# A nanobody interface on a cyanobacterial restriction endonuclease

An aspartate on one helix of the target, a restriction endonuclease from Cyanophyceae, met the starting nanobody in two ways, through a salt bridge and through a hydrogen bond to its backbone. Nothing was assayed: all structures and effects on binding were model predictions.

Target sequence: MSYRHNLTQLLEEINLQKPSIKIPTFVTHDLVDTYQICRLIDDFIFEYFQENRKTDTDIADNRDQKIDDALDEFQSKVVEKILKEKQDFKNISLKKKKGFKNIFEFAQCENLYLSNKYVNLISESLGHTLEEIASISSQVFVPEKILNFKIKGVDLVVFNQGIIKYTQLKTKKDTLTGSQSDRSINELKIHPNSVFAAALDMGNSWTISKTKAKENNIELLAGQAFWSMLDLDYETILNKLKMTVRKIEKKLYQV

Starting nanobody: QLQLVETGGGLVKPGGSLRLSCVVSGFPFNQLALAWVRQAPGKELEWVSSIYGFDGIAYYEDSVKGRFTISTDNAKNTLYLQMSSLKPEDTAVYYCARGRGGALRRDFSHWGQGTQVTVSS

In silico complex, binder last:
Amino acid sequence: MSYRHNLTQLLEEINLQKPSIKIPTFVTHDLVDTYQICRLIDDFIFEYFQENRKTDTDIADNRDQKIDDALDEFQSKVVEKILKEKQDFKNISLKKKKGFKNIFEFAQCENLYLSNKYVNLISESLGHTLEEIASISSQVFVPEKILNFKIKGVDLVVFNQGIIKYTQLKTKKDTLTGSQSDRSINELKIHPNSVFAAALDMGNSWTISKTKAKENNIELLAGQAFWSMLDLDYETILNKLKMTVRKIEKKLYQV
Amino acid sequence: QLQLVETGGGLVKPGGSLRLSCVVSGFPFNQLALAWVRQAPGKELEWVSSIYGFDGIAYYEDSVKGRFTISTDNAKNTLYLQMSSLKPEDTAVYYCARGRGGALRRDFSHWGQGTQVTVSS
């Protein structure tokens, strides 16, 4: 494709031009490299959306199937990891005589031992799945997929209202701690337009400071507000996710 | 569509001052790398100055440093070039241009119509 050819040229231009990009004082030391790279790729990302939108009509018919495929993969990965953790626990119970990591391992309490594992496995897999579902949209640029490198603090770049928006995506509004919230502000404020998004309109108040977000042109979007920016339907995604999580629960309690 | 419209050119004596304006429409101003580029009679295009609309970080060609100041008013979607201590060699058509990010001095995708600046006694 034409932008793949231009990608090689872009990477060469980044190497040549990066040292000449002046650093604003609001860019912290750990974000200097990110700031320089992004200023060099802003136009590439914008041009990607201009070309990609011309070709995306042919893909739109498969959106529901792509959502179902992503959720099926989520279910399969979670079930596989859970079964492995159950087998690992069984091996510990048969073999281990000392050096236990916690009281639940020592006492051979499978359900209690696995409860922390379930929360972490489901939460991690869910986050990746929501990003994958978002990437179905023609309004989404995924840096790692298109550029073959990550942008610190940015999961997606979204085209909305005629502009590109550097986006950090979390599962719900209160995912971050206070110190993590300040880091997210610092990561996003280096871009002209940014979004901090909660894929699910769940949890309590935003942990991230609304005042700091507004001062730095960072939009806070949750649930339908986020998904409608991508021309995806939040209620459809949420209902499909509900059914998927119910299927996972049934697998967890099969004996 | 992105449009760039320059104003403010004219005749000025050596040592004088002028302020050029470029009104930008049809694209989000704070996402643009904007430049002034000039063409003197019988010469090639010469990059003069660039600025990001987002953060106001400005870049200058060596011959204009200390004499010219590029700036933006994001509320008005307007790019400015304040020219001071003007010299006869500054005589040129001045263009407002949209540049790609790191290509601040070249690779301009959109151009204004130009405004004439003449420095003469």

Residues were numbered sequentially along each chain, without an antibody scheme. That aspartate, target Asp43, engaged Arg98 and Gly101 of the binder's CDR3. CDR2 stretched from target Lys22 to the group formed by Phe26, Ile190, His191 and Pro192, while CDR1 rested against target Phe46 and Ile163. Each mutant was made from the baseline, the best design up to that point, and compared with it.

## CDR2 beside target Phe26

F54L+G101L was predicted to impair binding. Binder Phe54 had lain against target Phe26, Ile190, His191 and Pro192, and Gly101 had supplied the backbone bond to target Asp43. Leucine lacks the broad face of an aromatic ring and is much bulkier than glycine, so either swap may have spoiled the fit. The mutant could not be placed reliably, leaving its contacts unknown.

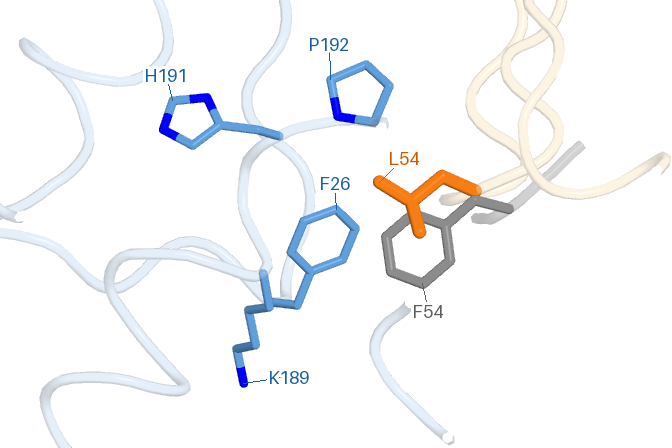
F54L near target Phe26, His191 and Pro192, with the old binder laid onto the new pose; in close-ups the old side chain is gray, the new one orange and target residues blue. Throughout, dashed lines are the polar contacts of just the one model drawn; the text goes by what most predictions agree on, which may be fewer bonds.

Predicted affinity fell with N30L+D55N. Binder Asn30 had only grazed target Pro192, Asn193 and Asn217, whereas Asp55 had contacted target Pro24 and Phe26 and hydrogen-bonded to Tyr35. A neutral amide might accept that bond less well than a carboxylate, but no dependable pose emerged, and the two swaps were not separated.

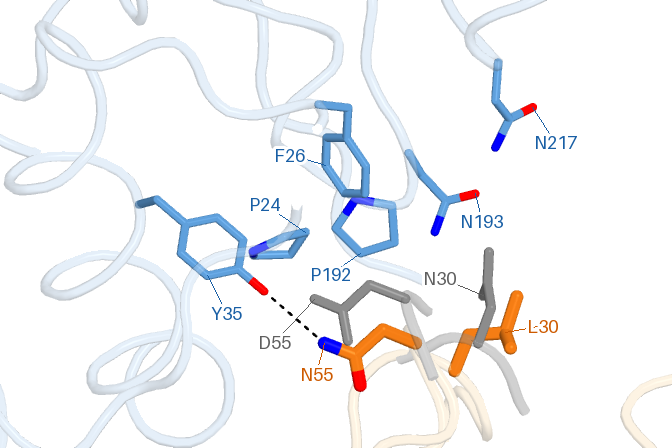
D55N and N30L, with target Pro24, Phe26, Tyr35, Pro192, Asn193 and Asn217.

## CDR1 and the middle of CDR3

P28H+G102F was predicted to improve binding greatly, and this mutant became the baseline. Binder His28 leaned on target Ile163 as proline had. Gly102 had hardly reached target Arg39, but Phe102 extended to target Ile21. Covering that hydrophobic side chain was a plausible gain, although the histidine could also have been responsible.

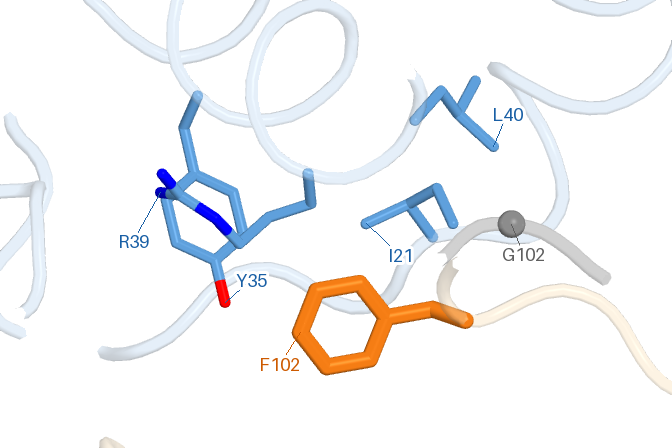
G102F among target Ile21, Tyr35, Arg39 and Leu40.

With H28P+F102A, predicted affinity dropped. The restored binder Pro28 made no consistent contact, Ala102 met target Arg39 in place of Ile21, and binder Gln31 lost its contact with target Pro192. Both loops gave up nonpolar packing, so either could have accounted for the decline.

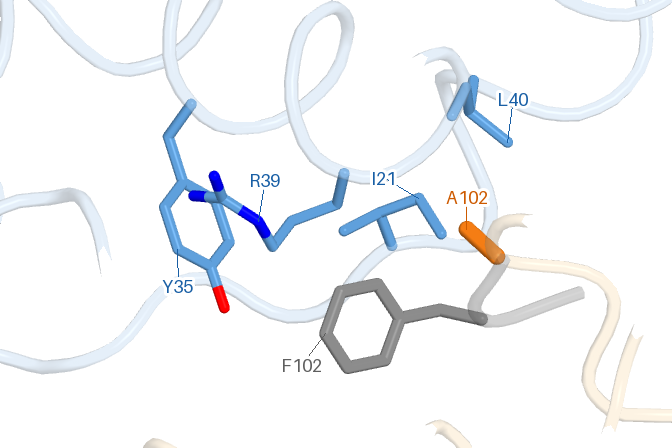
F102A among target Ile21, Tyr35, Arg39 and Leu40.

Q31M+Y59L was predicted to impair binding severely. Binder Gln31 had hydrogen-bonded to the backbone of target Ile164 while touching Ile163 and Pro192, and Tyr59 had both bonded to the backbone of target Lys22 and lain against that residue. Methionine and leucine lack the corresponding polar groups, which may explain why no credible complex was found.

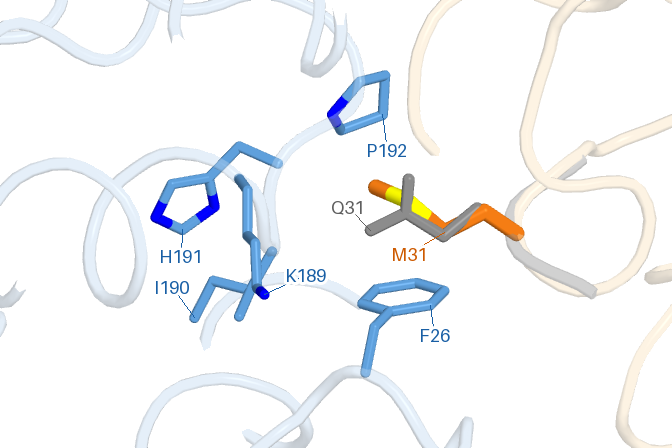
Q31M near target Phe26 and Lys189 to Pro192, with the old binder laid onto the new pose.

## Target Lys22 and the helix bearing Arg39

Y52F+I57V raised predicted affinity, and both swaps were carried forward. Binder Phe52 kept the tyrosine's contact with target Arg39, suggesting that the ring sufficed there. The shorter Val57 retained target Lys22 but not Pro24, and binder Gln31 parted from target Pro192. These contacts did not explain the gain.

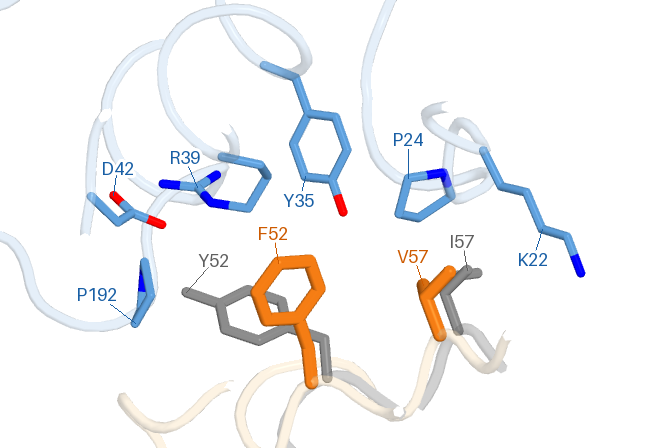
I57V and Y52F, with target Lys22, Pro24, Tyr35 and Arg39.

For F52S+D55L, predicted affinity fell steeply. Serine removed the binder's ring from target Arg39, while leucine could not reproduce the hydrogen bond from binder Asp55 to target Tyr35. The mutant had no trustworthy pose. Like the earlier asparagine swap, this was consistent with a need for aspartate at 55, without isolating it.

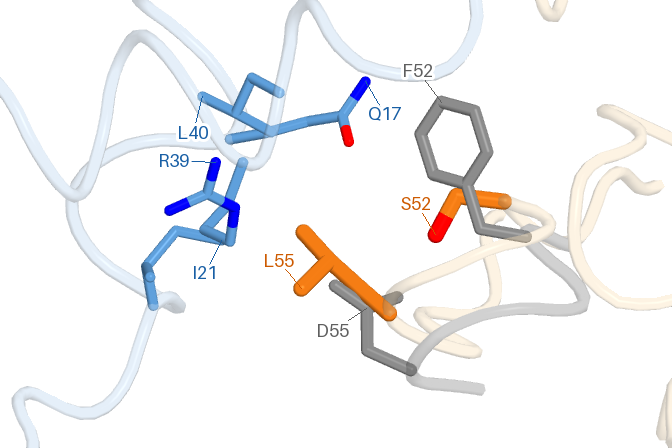
D55L and F52S near target Gln17, Ile21, Arg39 and Leu40, with the old binder superposed on the new pose.

H28P+F102A+A103S was predicted to weaken binding. In this baseline, binder His28 touched target Gly162 and Ile163, and Phe102 sat on target Leu40. Proline kept only Ile163, whereas Ala102 kept Leu40 and added target Glu13, which Ser103 brushed where alanine had made no lasting contact. The visible loss thus lay in CDR1, though alanine at 102 presumably also buried less surface.

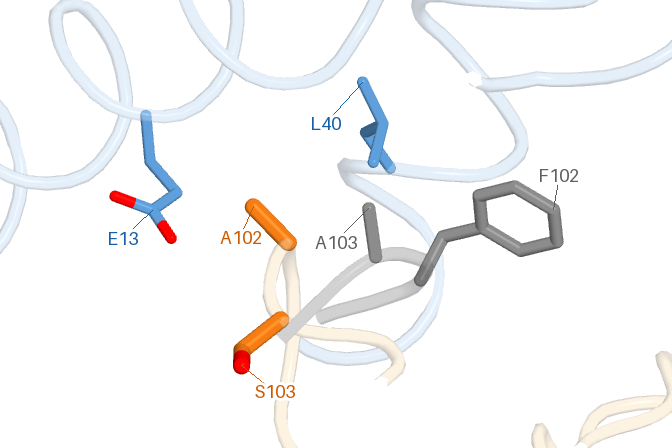
F102A and A103S beside target Glu13 and Leu40, with the old binder laid onto the new pose.

V57K+Y59T brought a large fall in predicted affinity. Binder Val57 and Tyr59 had both rested on target Lys22. Lysine at 57 may have been repelled by that like charge, and threonine was probably too short to reach the backbone as tyrosine had. The mutant's placement was too uncertain to check either idea.

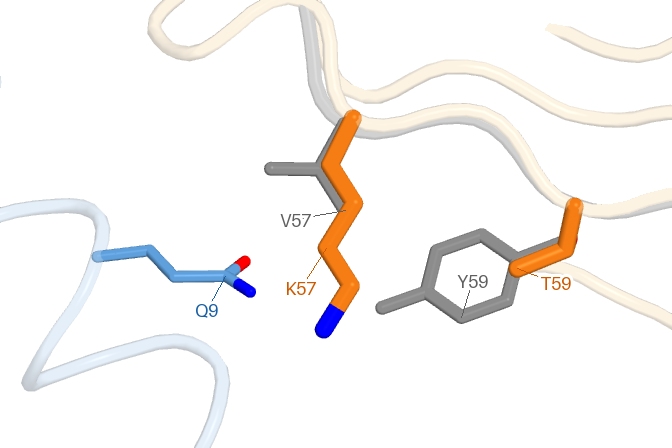
Y59T and V57K with target Gln9, the old binder superposed on the new pose.

## CDR3 around target Asp43

R98Y+G101D was predicted to impair binding sharply. Binder Arg98 had formed the salt bridge with target Asp43 and lain against Phe46, with the Gly101 backbone bonding to the same aspartate. The swaps removed a positive charge and introduced a negative one near this carboxylate, a likely electrostatic penalty. No reliable pose was obtained.

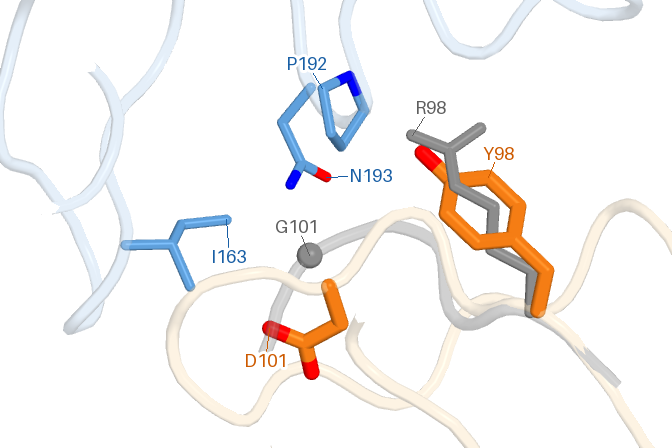
R98Y and G101D with target Ile163, Pro192 and Asn193, the old binder laid onto the new pose.

Predicted affinity rose with F52Y+G99A+F102G, which became the baseline. Binder Tyr52 stayed on target Arg39, Ala99 only skimmed target Asp43 as glycine had, and Gly102 exchanged packing on target Leu40 for faint contact with Arg39 and Asp43. The gains lay farther along CDR3, where Leu104 met target Ser20 and Arg105 formed a salt bridge with target Glu13. Restricting the backbone at 99 while freeing it at 102 may have reseated the loop, but no swap was tested alone.

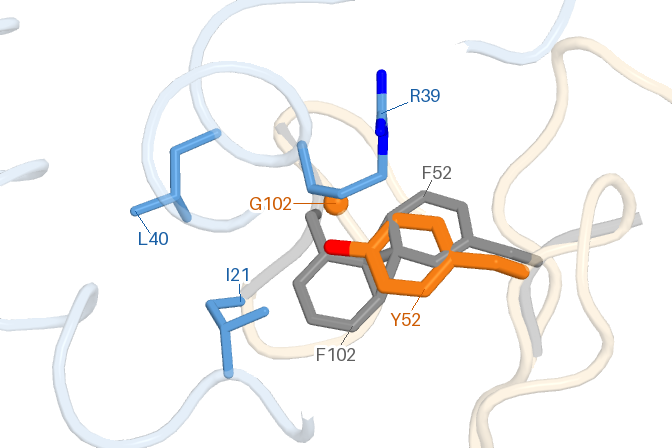
F102G and F52Y beside target Ile21, Arg39 and Leu40.

H28P+V57I+G101L lowered predicted affinity. Proline forfeited the hydrogen bond that binder His28 now made to the backbone of target Gln161, while Ile57 matched valine's contacts with target Lys22 and Pro24. Binder Leu101 kept the backbone bond to Asp43 and added target Arg39 and Asp42, and binder Gln31 and Asp55 picked up target Pro192 and Pro24, respectively. However, binder Leu104 left target Ser20 and Ile21, and the Arg105 salt bridge broke. The added packing apparently did not repay these losses.

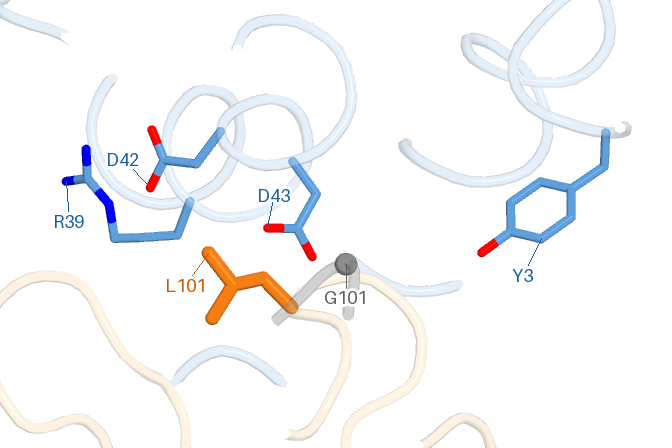
G101L among target Tyr3, Arg39, Asp42 and Asp43.

Y52F+R100P was predicted to impair binding greatly. Binder Phe52 still met target Arg39, and Pro100 pressed on target Asp43, which Arg100 had scarcely touched. Yet the nanobody shifted, and its Val57 lost target Pro24. Because Y52F had earlier been part of a favorable mutant, proline's constraint on the CDR3 backbone was the likelier cause.

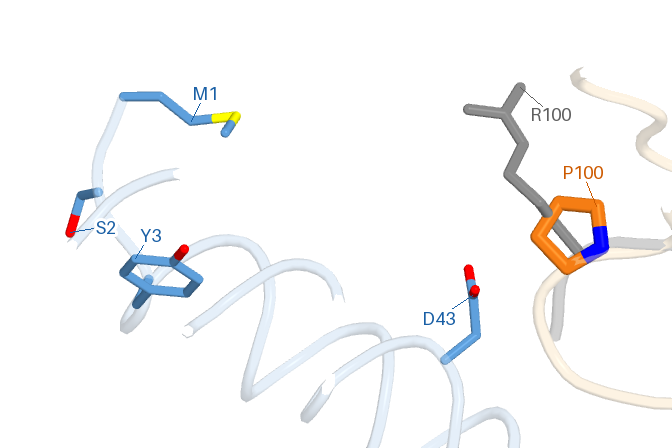
R100P with target Met1, Ser2, Tyr3 and Asp43.

With V57I+G101P+G102A, predicted affinity fell far below the baseline. Binder Ile57 preserved the contacts with target Lys22 and Pro24, but Pro101, having no amide hydrogen, lost the backbone bond to target Asp43, and Ala102 found no steady partner. Binder Arg100 gained packing and a salt bridge at Asp43, and Asp55 reached target Pro24, while binder Leu104 and Arg105 again lost their partners. The missing bond and a rearranged loop probably outweighed the gains.

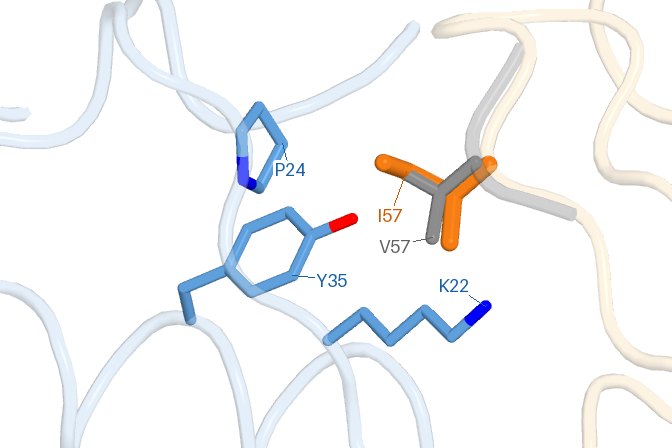
V57I beside target Lys22, Pro24 and Tyr35.

F54Y+R100I+R105F was predicted to weaken binding drastically. Tyrosine added a hydroxyl where binder Phe54 had nestled against target Phe26 and Ile190 to Pro192. The other swaps removed two arginines facing acidic target residues, Arg100 lightly touching Asp43 and Arg105 paired with Glu13. Crowding or lost charge attraction could have contributed, but the mutant could not be positioned with confidence.

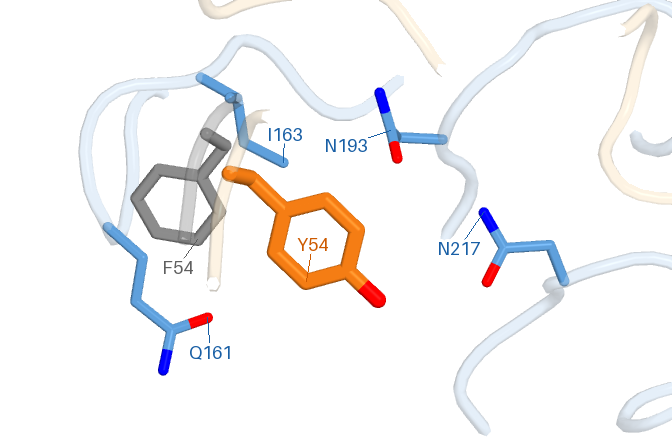
F54Y with target Gln161, Ile163, Asn193 and Asn217, the old binder laid onto the new pose.

## The interface as a whole

The best design was the F52Y+G99A+F102G mutant, whose predicted affinity was far above that of the start and whose interface was modelled with confidence. Since positions 52 and 102 had reverted, it differed from the start only by P28H+I57V+G99A.

Final nanobody: QLQLVETGGGLVKPGGSLRLSCVVSGFHFNQLALAWVRQAPGKELEWVSSIYGFDGVAYYEDSVKGRFTISTDNAKNTLYLQMSSLKPEDTAVYYCARARGGALRRDFSHWGQGTQVTVSS

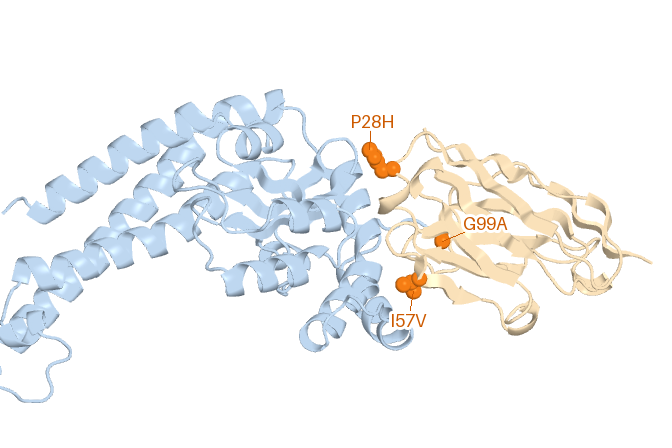
The final complex, with the target pale blue, the binder pale orange and side chains that differ from the start as orange spheres.

The predictions favored a binder that engaged this target with all three loops, although the grouped swaps left each positional preference an inference. In CDR1, they favored polar side chains able to reach target backbone, with His28 bonding to Gln161, Asn30 to Pro192 and Gln31 to Ile164, while Phe27 covered target Phe46. In CDR2, they favored an aromatic ring at 52 against target Arg39, phenylalanine at 54 by target Phe26, aspartate at 55 for target Tyr35, and a small branched hydrophobe at 57 with tyrosine at 59 around target Lys22.

In CDR3, the preferred arrangement set Arg98 and the Gly101 backbone against target Asp43, Leu104 on target Ser20 and Ile21, and Arg105 opposite target Glu13. Position 102 held either phenylalanine or glycine in favorable mutants. The predictions argued against proline at binder positions 28, 100 or 101, larger residues at 101, nonpolar replacements for the hydrogen-bonding side chains, and charges matching those of target Lys22 or Asp43 nearby.